The target was the rRNA small subunit methyltransferase F RNA-binding PUA-like domain-containing protein from a Candidatus Bathyarchaeota archaeon.

Target sequence: MPNLERYRICSDEEVKRILDFLEEKYGFPKHVFDGYTFLVRGRNSIWIFSGHPSILEMIPYINAAGLRALHLSVKKTLKPTTIFLQVFGKYATKNIVELQSEDEAVTFMGGGSIARKYDVEEGFVIVKFGGDVLGCGFYSNGVLKSKIPKISRIRFEWFKE

Starting minibinder: GLVARIFAFFRTYQAILQTIMALPPRDVEAARRKLERLQRLLRRARAINPADFDRLVESVEDEPHRLVVKGEDFPFELRVPPRQ

However plausible, the structures and binding effects described here were all predicted, not measured.

## Variant 1: position 2

The first mutation was L to E at position 2, in the binder's first helix, where leucine lay against target F159. Note that it was expected to weaken the complex. No reliable pose emerged, though a charged side chain plausibly suited the aromatic ring less well. The starting design remained the incumbent.

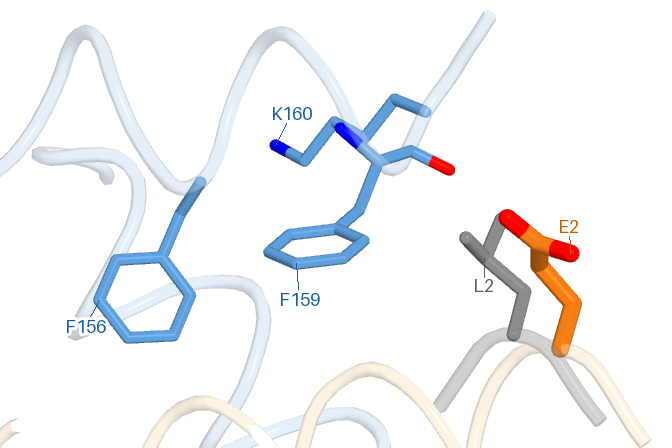
L to E at position 2 near target F156, F159 and K160, with the old side chain gray, the new orange and target residues blue. These views use one predicted model apiece and draw its polar contacts as dashes; a bond that most other predictions lack is treated as absent in the text.

## Variant 2: positions 2, 23 and 79

This variant combined L to E at position 2, L to P at 23 and R to E at 79. Binder L2 had contacted target F159, loop residue L23 met target G35 and Y36, and strand residue R79 grazed target I62.

With these mutations in the binder, predicted affinity rose, and all three entered the incumbent. Neither glutamate made a steady contact, while proline retained target Y36. The pose shifted: binder R5 and F9 left target F159, but binder R55 hydrogen-bonded to the target backbone at I151 and R153. Proline may have stiffened the loop, but its contribution was not isolated.

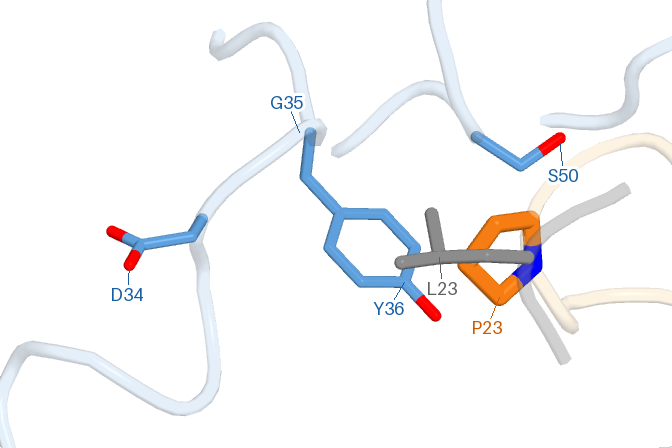
L to P at position 23, near target G35, Y36 and S50.

## Variant 3: positions 7, 9 and 25

Next came F to I at position 7, F to L at 9 and P to N at 25. Binder F7 rested on target M109 and F129, and F9 on target I154; P25 had no stable partner.

Predicted engagement of the target waned sharply, and no dependable pose was found. The smaller side chains may have underfilled hydrophobic surfaces, or the loop may have loosened.

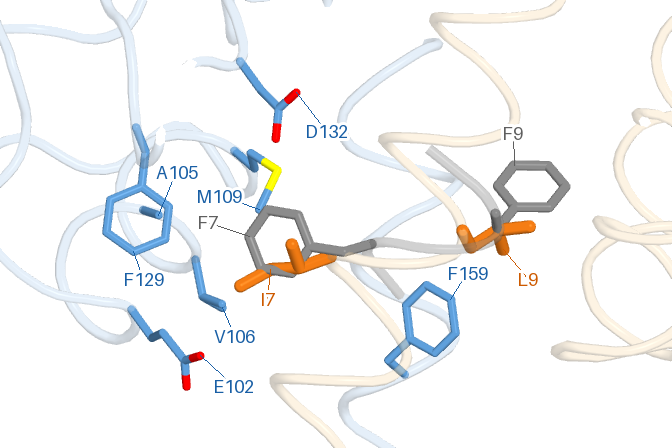
F to I at position 7 and F to L at 9, near target M109, F129 and F159.

## Variant 4: positions 70 and 79

The mutations were K to R at position 70 and E to R at 79, restoring the original residue there. Binder K70 brushed target I151 and S152, while E79 had no lasting contact.

The predicted effect on affinity was strongly beneficial, and this became the incumbent. Binder R70 only skimmed target M1, but R79 lay against target I62 and paired with its backbone. Binder A22 and P25 gained backbone hydrogen bonds to target S50 and Y61. Strand and loop apparently settled together, although neither mutation could take sole credit.

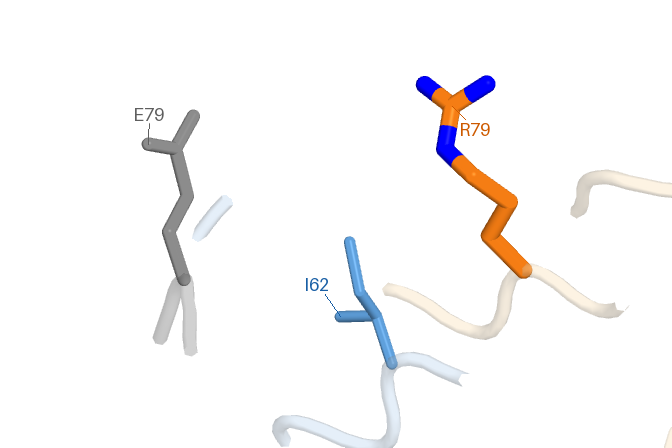
E to R at position 79 beside target I62, with the old binder laid onto the new pose.

## Variant 5: positions 2 and 10

This variant carried E to Q at position 2 and F to V at 10. Binder E2 now contacted target F159, and F10 covered target M109 and L134.

The pair was expected to leave the complex about as strong, so the incumbent stayed. Glutamine met target W158, while valine hardly reached target M109. Either the lost ring was dispensable or glutamine compensated.

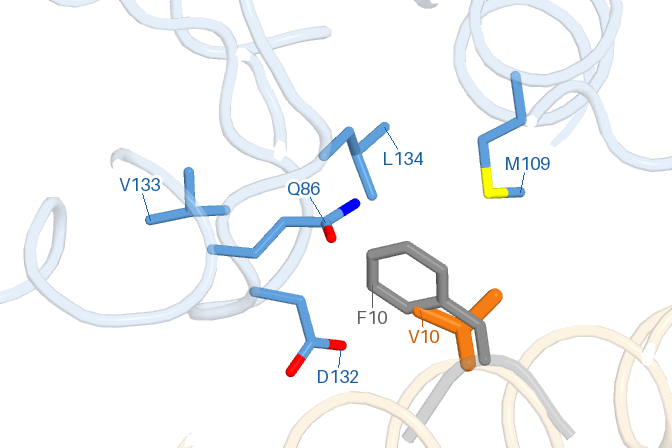
F to V at position 10, near target M109 and L134.

## Variant 6: position 77

The mutation was E to R at position 77, in the binder's third strand. Glutamate contacted target M1 and I62, hydrogen-bonded to M1's backbone and paired backbones with target A64.

With arginine in place, predicted affinity fell steeply. It merely grazed target M1, and the binder loop lost its bonds to target S50 and Y61. Replacing a hydrogen-bond acceptor with a long, positive donor probably unseated the strand.

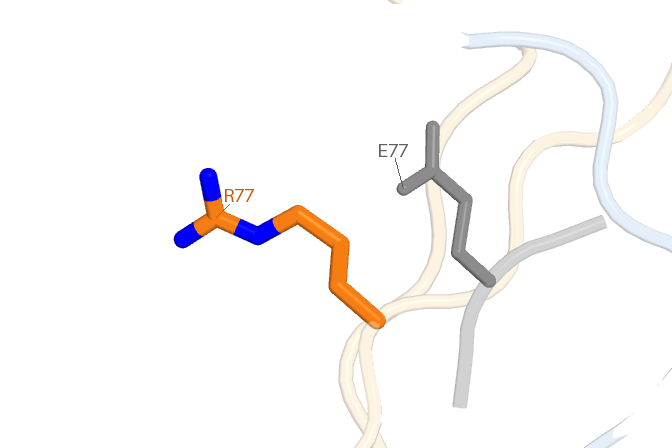
E to R at position 77, with the old binder laid onto the new pose and no target residue close enough to draw.

## Variant 7: positions 11, 23 and 27

Here the mutations were R to H at position 11, P to M at 23 and D to L at 27. Binder R11 formed a salt bridge with target D132; P23 lightly touched target Y36 and S50, and D27 target Y61.

Modelled engagement dropped greatly, leaving no trustworthy pose. Histidine, shorter and mostly neutral, would struggle to keep the salt bridge, but either loop mutation could also have been responsible.

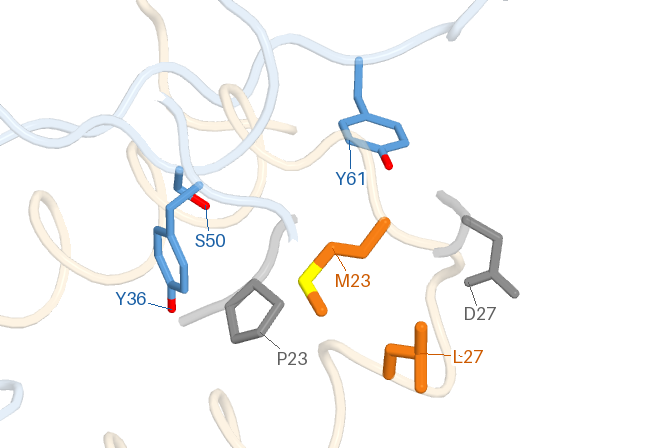
D to L at position 27 and P to M at 23 near target Y36, S50 and Y61, with the variant laid onto the earlier pose.

## Variant 8: position 23

P to L at position 23 was tried alone, replacing a residue that just brushed target Y36 and S50.

The expected effect on affinity was strongly detrimental. Leucine reached target G35, but binder A22 lost its bond to target S50, and M21 left target A65. Proline's value therefore seemed to lie in shaping the loop for its neighbours.

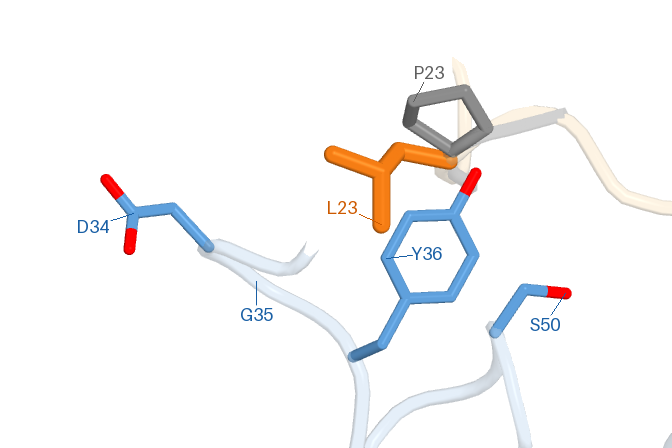
P to L at position 23, near target G35, Y36 and S50.

## Variant 9: position 77

E to K at position 77 replaced the glutamate that contacted target M1, I62 and A64.

This was expected to weaken the complex greatly. Lysine found no steady partner, and the loop's bonds to target S50 and Y61 disappeared. As with arginine, a positive donor apparently could not take over the acid's role.

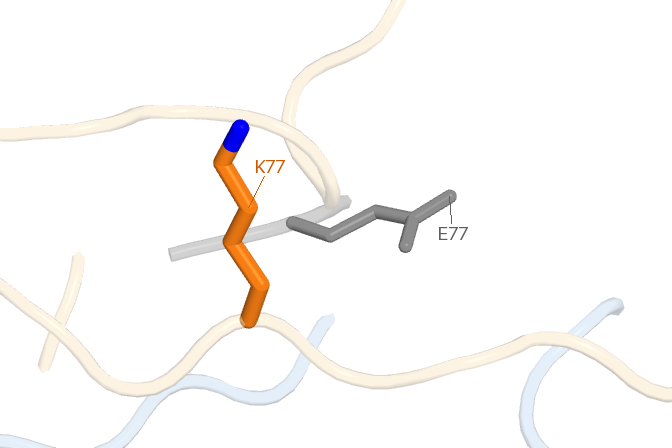
E to K at position 77, with the old binder laid onto the new pose and no target residue near enough to show.

## Variant 10: position 77

E to V at position 77 substituted a strand-favoring residue for the glutamate bonded to target M1 and A64.

With valine in the binder, predicted affinity fell sharply. Backbone pairing with target A64 survived, as did contact with M1, but the M1 hydrogen bond and I62 contact vanished. Since a neutral residue also lost, the common problem was probably glutamate's absence, beyond any cost of positive charge.

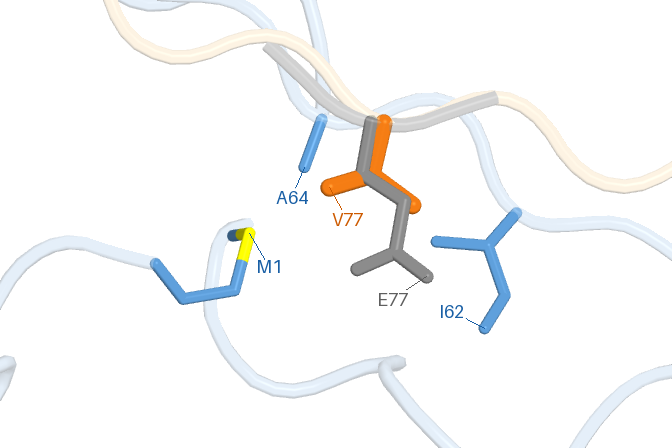
E to V at position 77, near target M1, I62 and A64.

## Variant 11: positions 10 and 26

This variant paired F to Y at position 10 with R to I at 26. Binder F10 sat on target M109 and L134, and R26 skimmed target Y61.

Computed engagement waned markedly. Tyrosine added hydrogen bonds to the target backbone at V133 and L134, while isoleucine made no stable contact. The pose shifted, and binder P25 left target Y61. Either mutation may have disturbed the fit by more than the new bonds repaid.

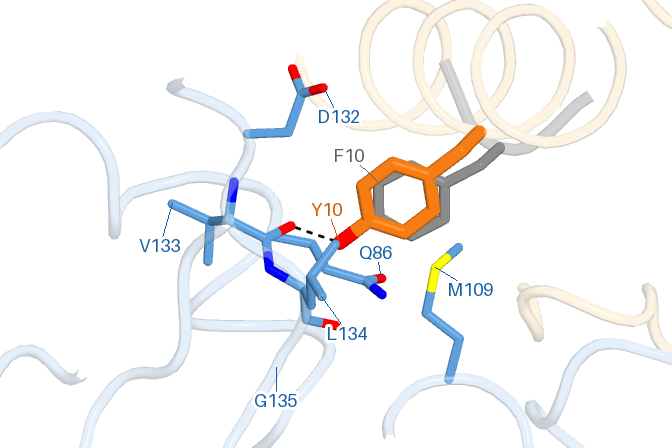
F to Y at position 10, near target M109, V133 and L134.

## Variant 12: positions 9, 23 and 49

The mutations were F to E at position 9, P to I at 23 and N to S at 49. Binder F9 contacted target I154, P23 grazed target Y36 and S50, and N49 met target W158.

The predicted effect was highly detrimental. Glutamate and serine held no contacts. Isoleucine reached target G35 and Y36, but the pose moved and the loop's bonds to target S50 and Y61 broke. This resembled the earlier loss of proline, although all three mutations could have contributed.

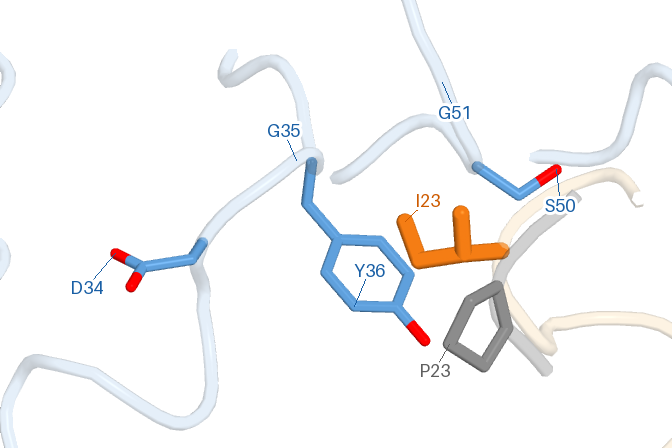
P to I at position 23, near target G35, Y36 and S50.

## Variant 13: position 79

R to F at position 79 replaced the arginine that lay against target I62 and paired with its backbone.

The complex was expected to become much weaker. Phenylalanine moved to target I55 and binder F76 gained hydrophobic contacts, but the I62 pairing and the loop's bonds to target S50 and Y61 were lost. The strand probably slipped out of alignment.

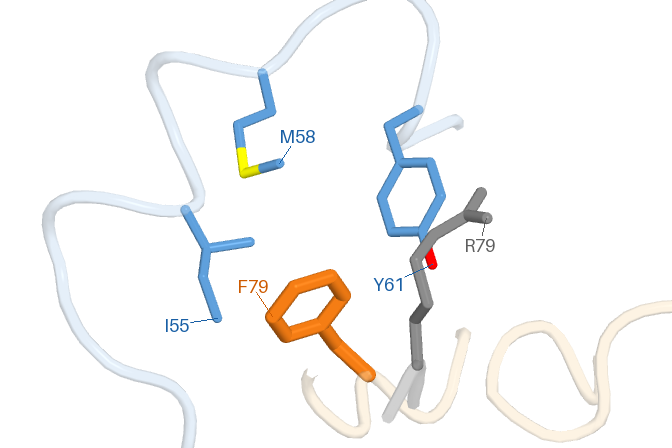
R to F at position 79 near target I55, M58 and Y61, with the old binder laid onto the new pose.

## Variant 14: positions 72 and 74

This variant had E to Y at position 72 and F to D at 74. Binder E72 brushed target I151, while strand residue F74 rested on target L67 and I83.

With both in place, predicted affinity fell a long way, and the pose shifted. Tyrosine contacted target T82 and S152 and hydrogen-bonded to Q86, but aspartate only skimmed target W47 and R68. A charge likely suited the hydrophobic patch poorly, though tyrosine's effect was not separated.

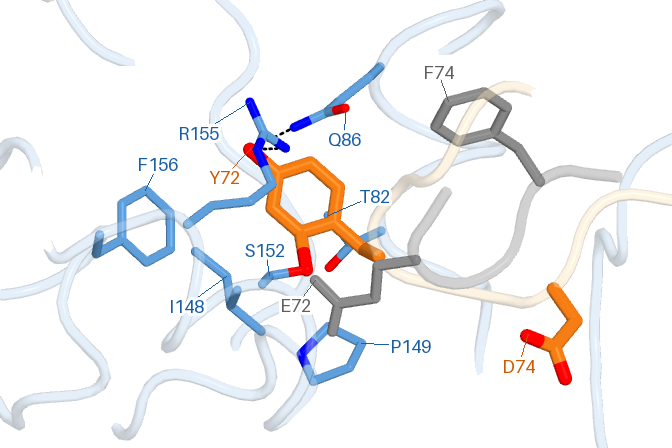
E to Y at position 72 and F to D at 74 near target T82, Q86 and S152, with the old binder laid onto the new pose.

## Variant 15: position 74

F to M at position 74 exchanged the ring lying on target L67 and I83 for a flexible hydrophobic chain.

Predicted engagement waned. Methionine only brushed target W47, G66 and L67, and binder E77 lost its bond to target M1. The ring's bulk and rigidity apparently helped seat the strand.

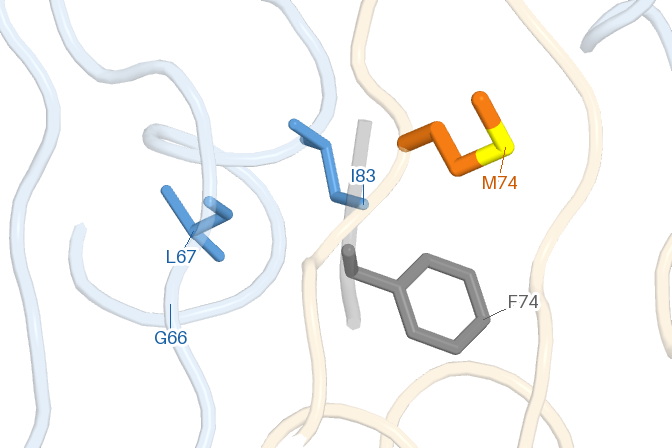
F to M at position 74, near target G66, L67 and I83.

## Variant 16: position 52

D to V at position 52 altered the binder's third helix, where aspartate lay against target I154.

The expected effect on affinity was beneficial, and this became the incumbent. Valine nestled against target W158 and F159. Binder R5 and N49 regained bonds to the target backbone at F159 and W158, although binder R55 lost its bond to target R153. A nonpolar side chain probably suited these aromatics better than an acid.

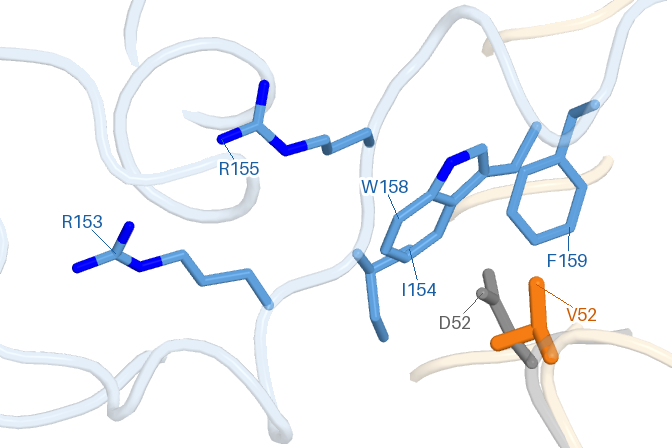
D to V at position 52, near target I154, W158 and F159.

## Variant 17: positions 5 and 26

The mutations were R to M at position 5 and R to K at 26. Binder R5 contacted target F159 and hydrogen-bonded to its backbone, while R26 grazed target Y61.

The complex was expected to remain about as strong, and the incumbent stayed. Methionine kept the F159 contact without the bond, and lysine still grazed Y61, suggesting that the bond contributed little.

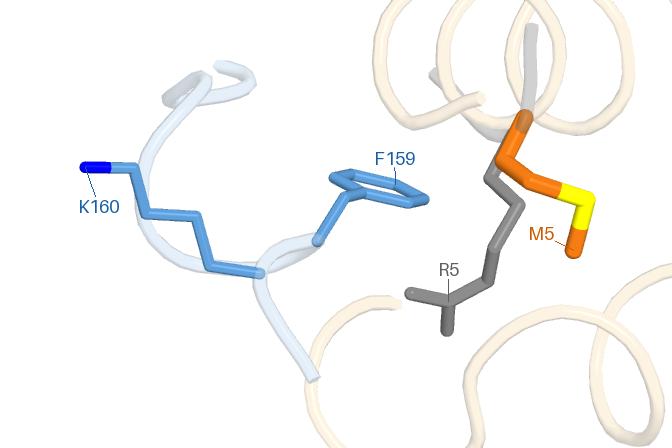
R to M at position 5, near target F159 and K160.

## What the predictions favor

The best design carried L to E at position 2, L to P at 23, D to V at 52 and K to R at 70. It was predicted to bind far better than the start.

Final sequence: GEVARIFAFFRTYQAILQTIMAPPPRDVEAARRKLERLQRLLRRARAINPAVFDRLVESVEDEPHRLVVRGEDFPFELRVPPRQ

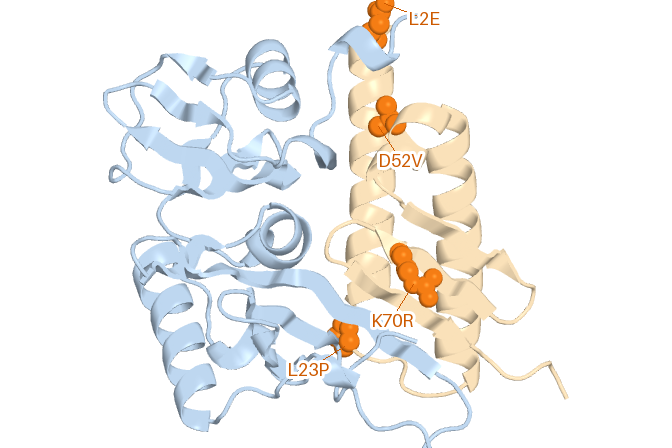
The final complex, with the target pale blue, the binder pale orange and side chains differing from the start as orange spheres.

The predictions favored a binder strand running along target I62 to R68, with F74 on target L67 and I83, E77 bonded to target M1, and R79 paired with target I62. They also favored proline at binder position 23, apparently to hold the loop against target S50 and Y61, and a small hydrophobic residue at 52, facing target W158 and F159.

The first helix supplied aromatic F7 and F9 for hydrophobic surfaces and positive R11 for target D132, though these were never tested singly. Binder positions 2, 5, 10 and 26 tolerated some paired substitutions. The predictions argued against replacing E77 or P23, giving up the ring at 74, introducing one at 79, or gaining local contacts at the expense of the strand and loop's backbone hydrogen bonds.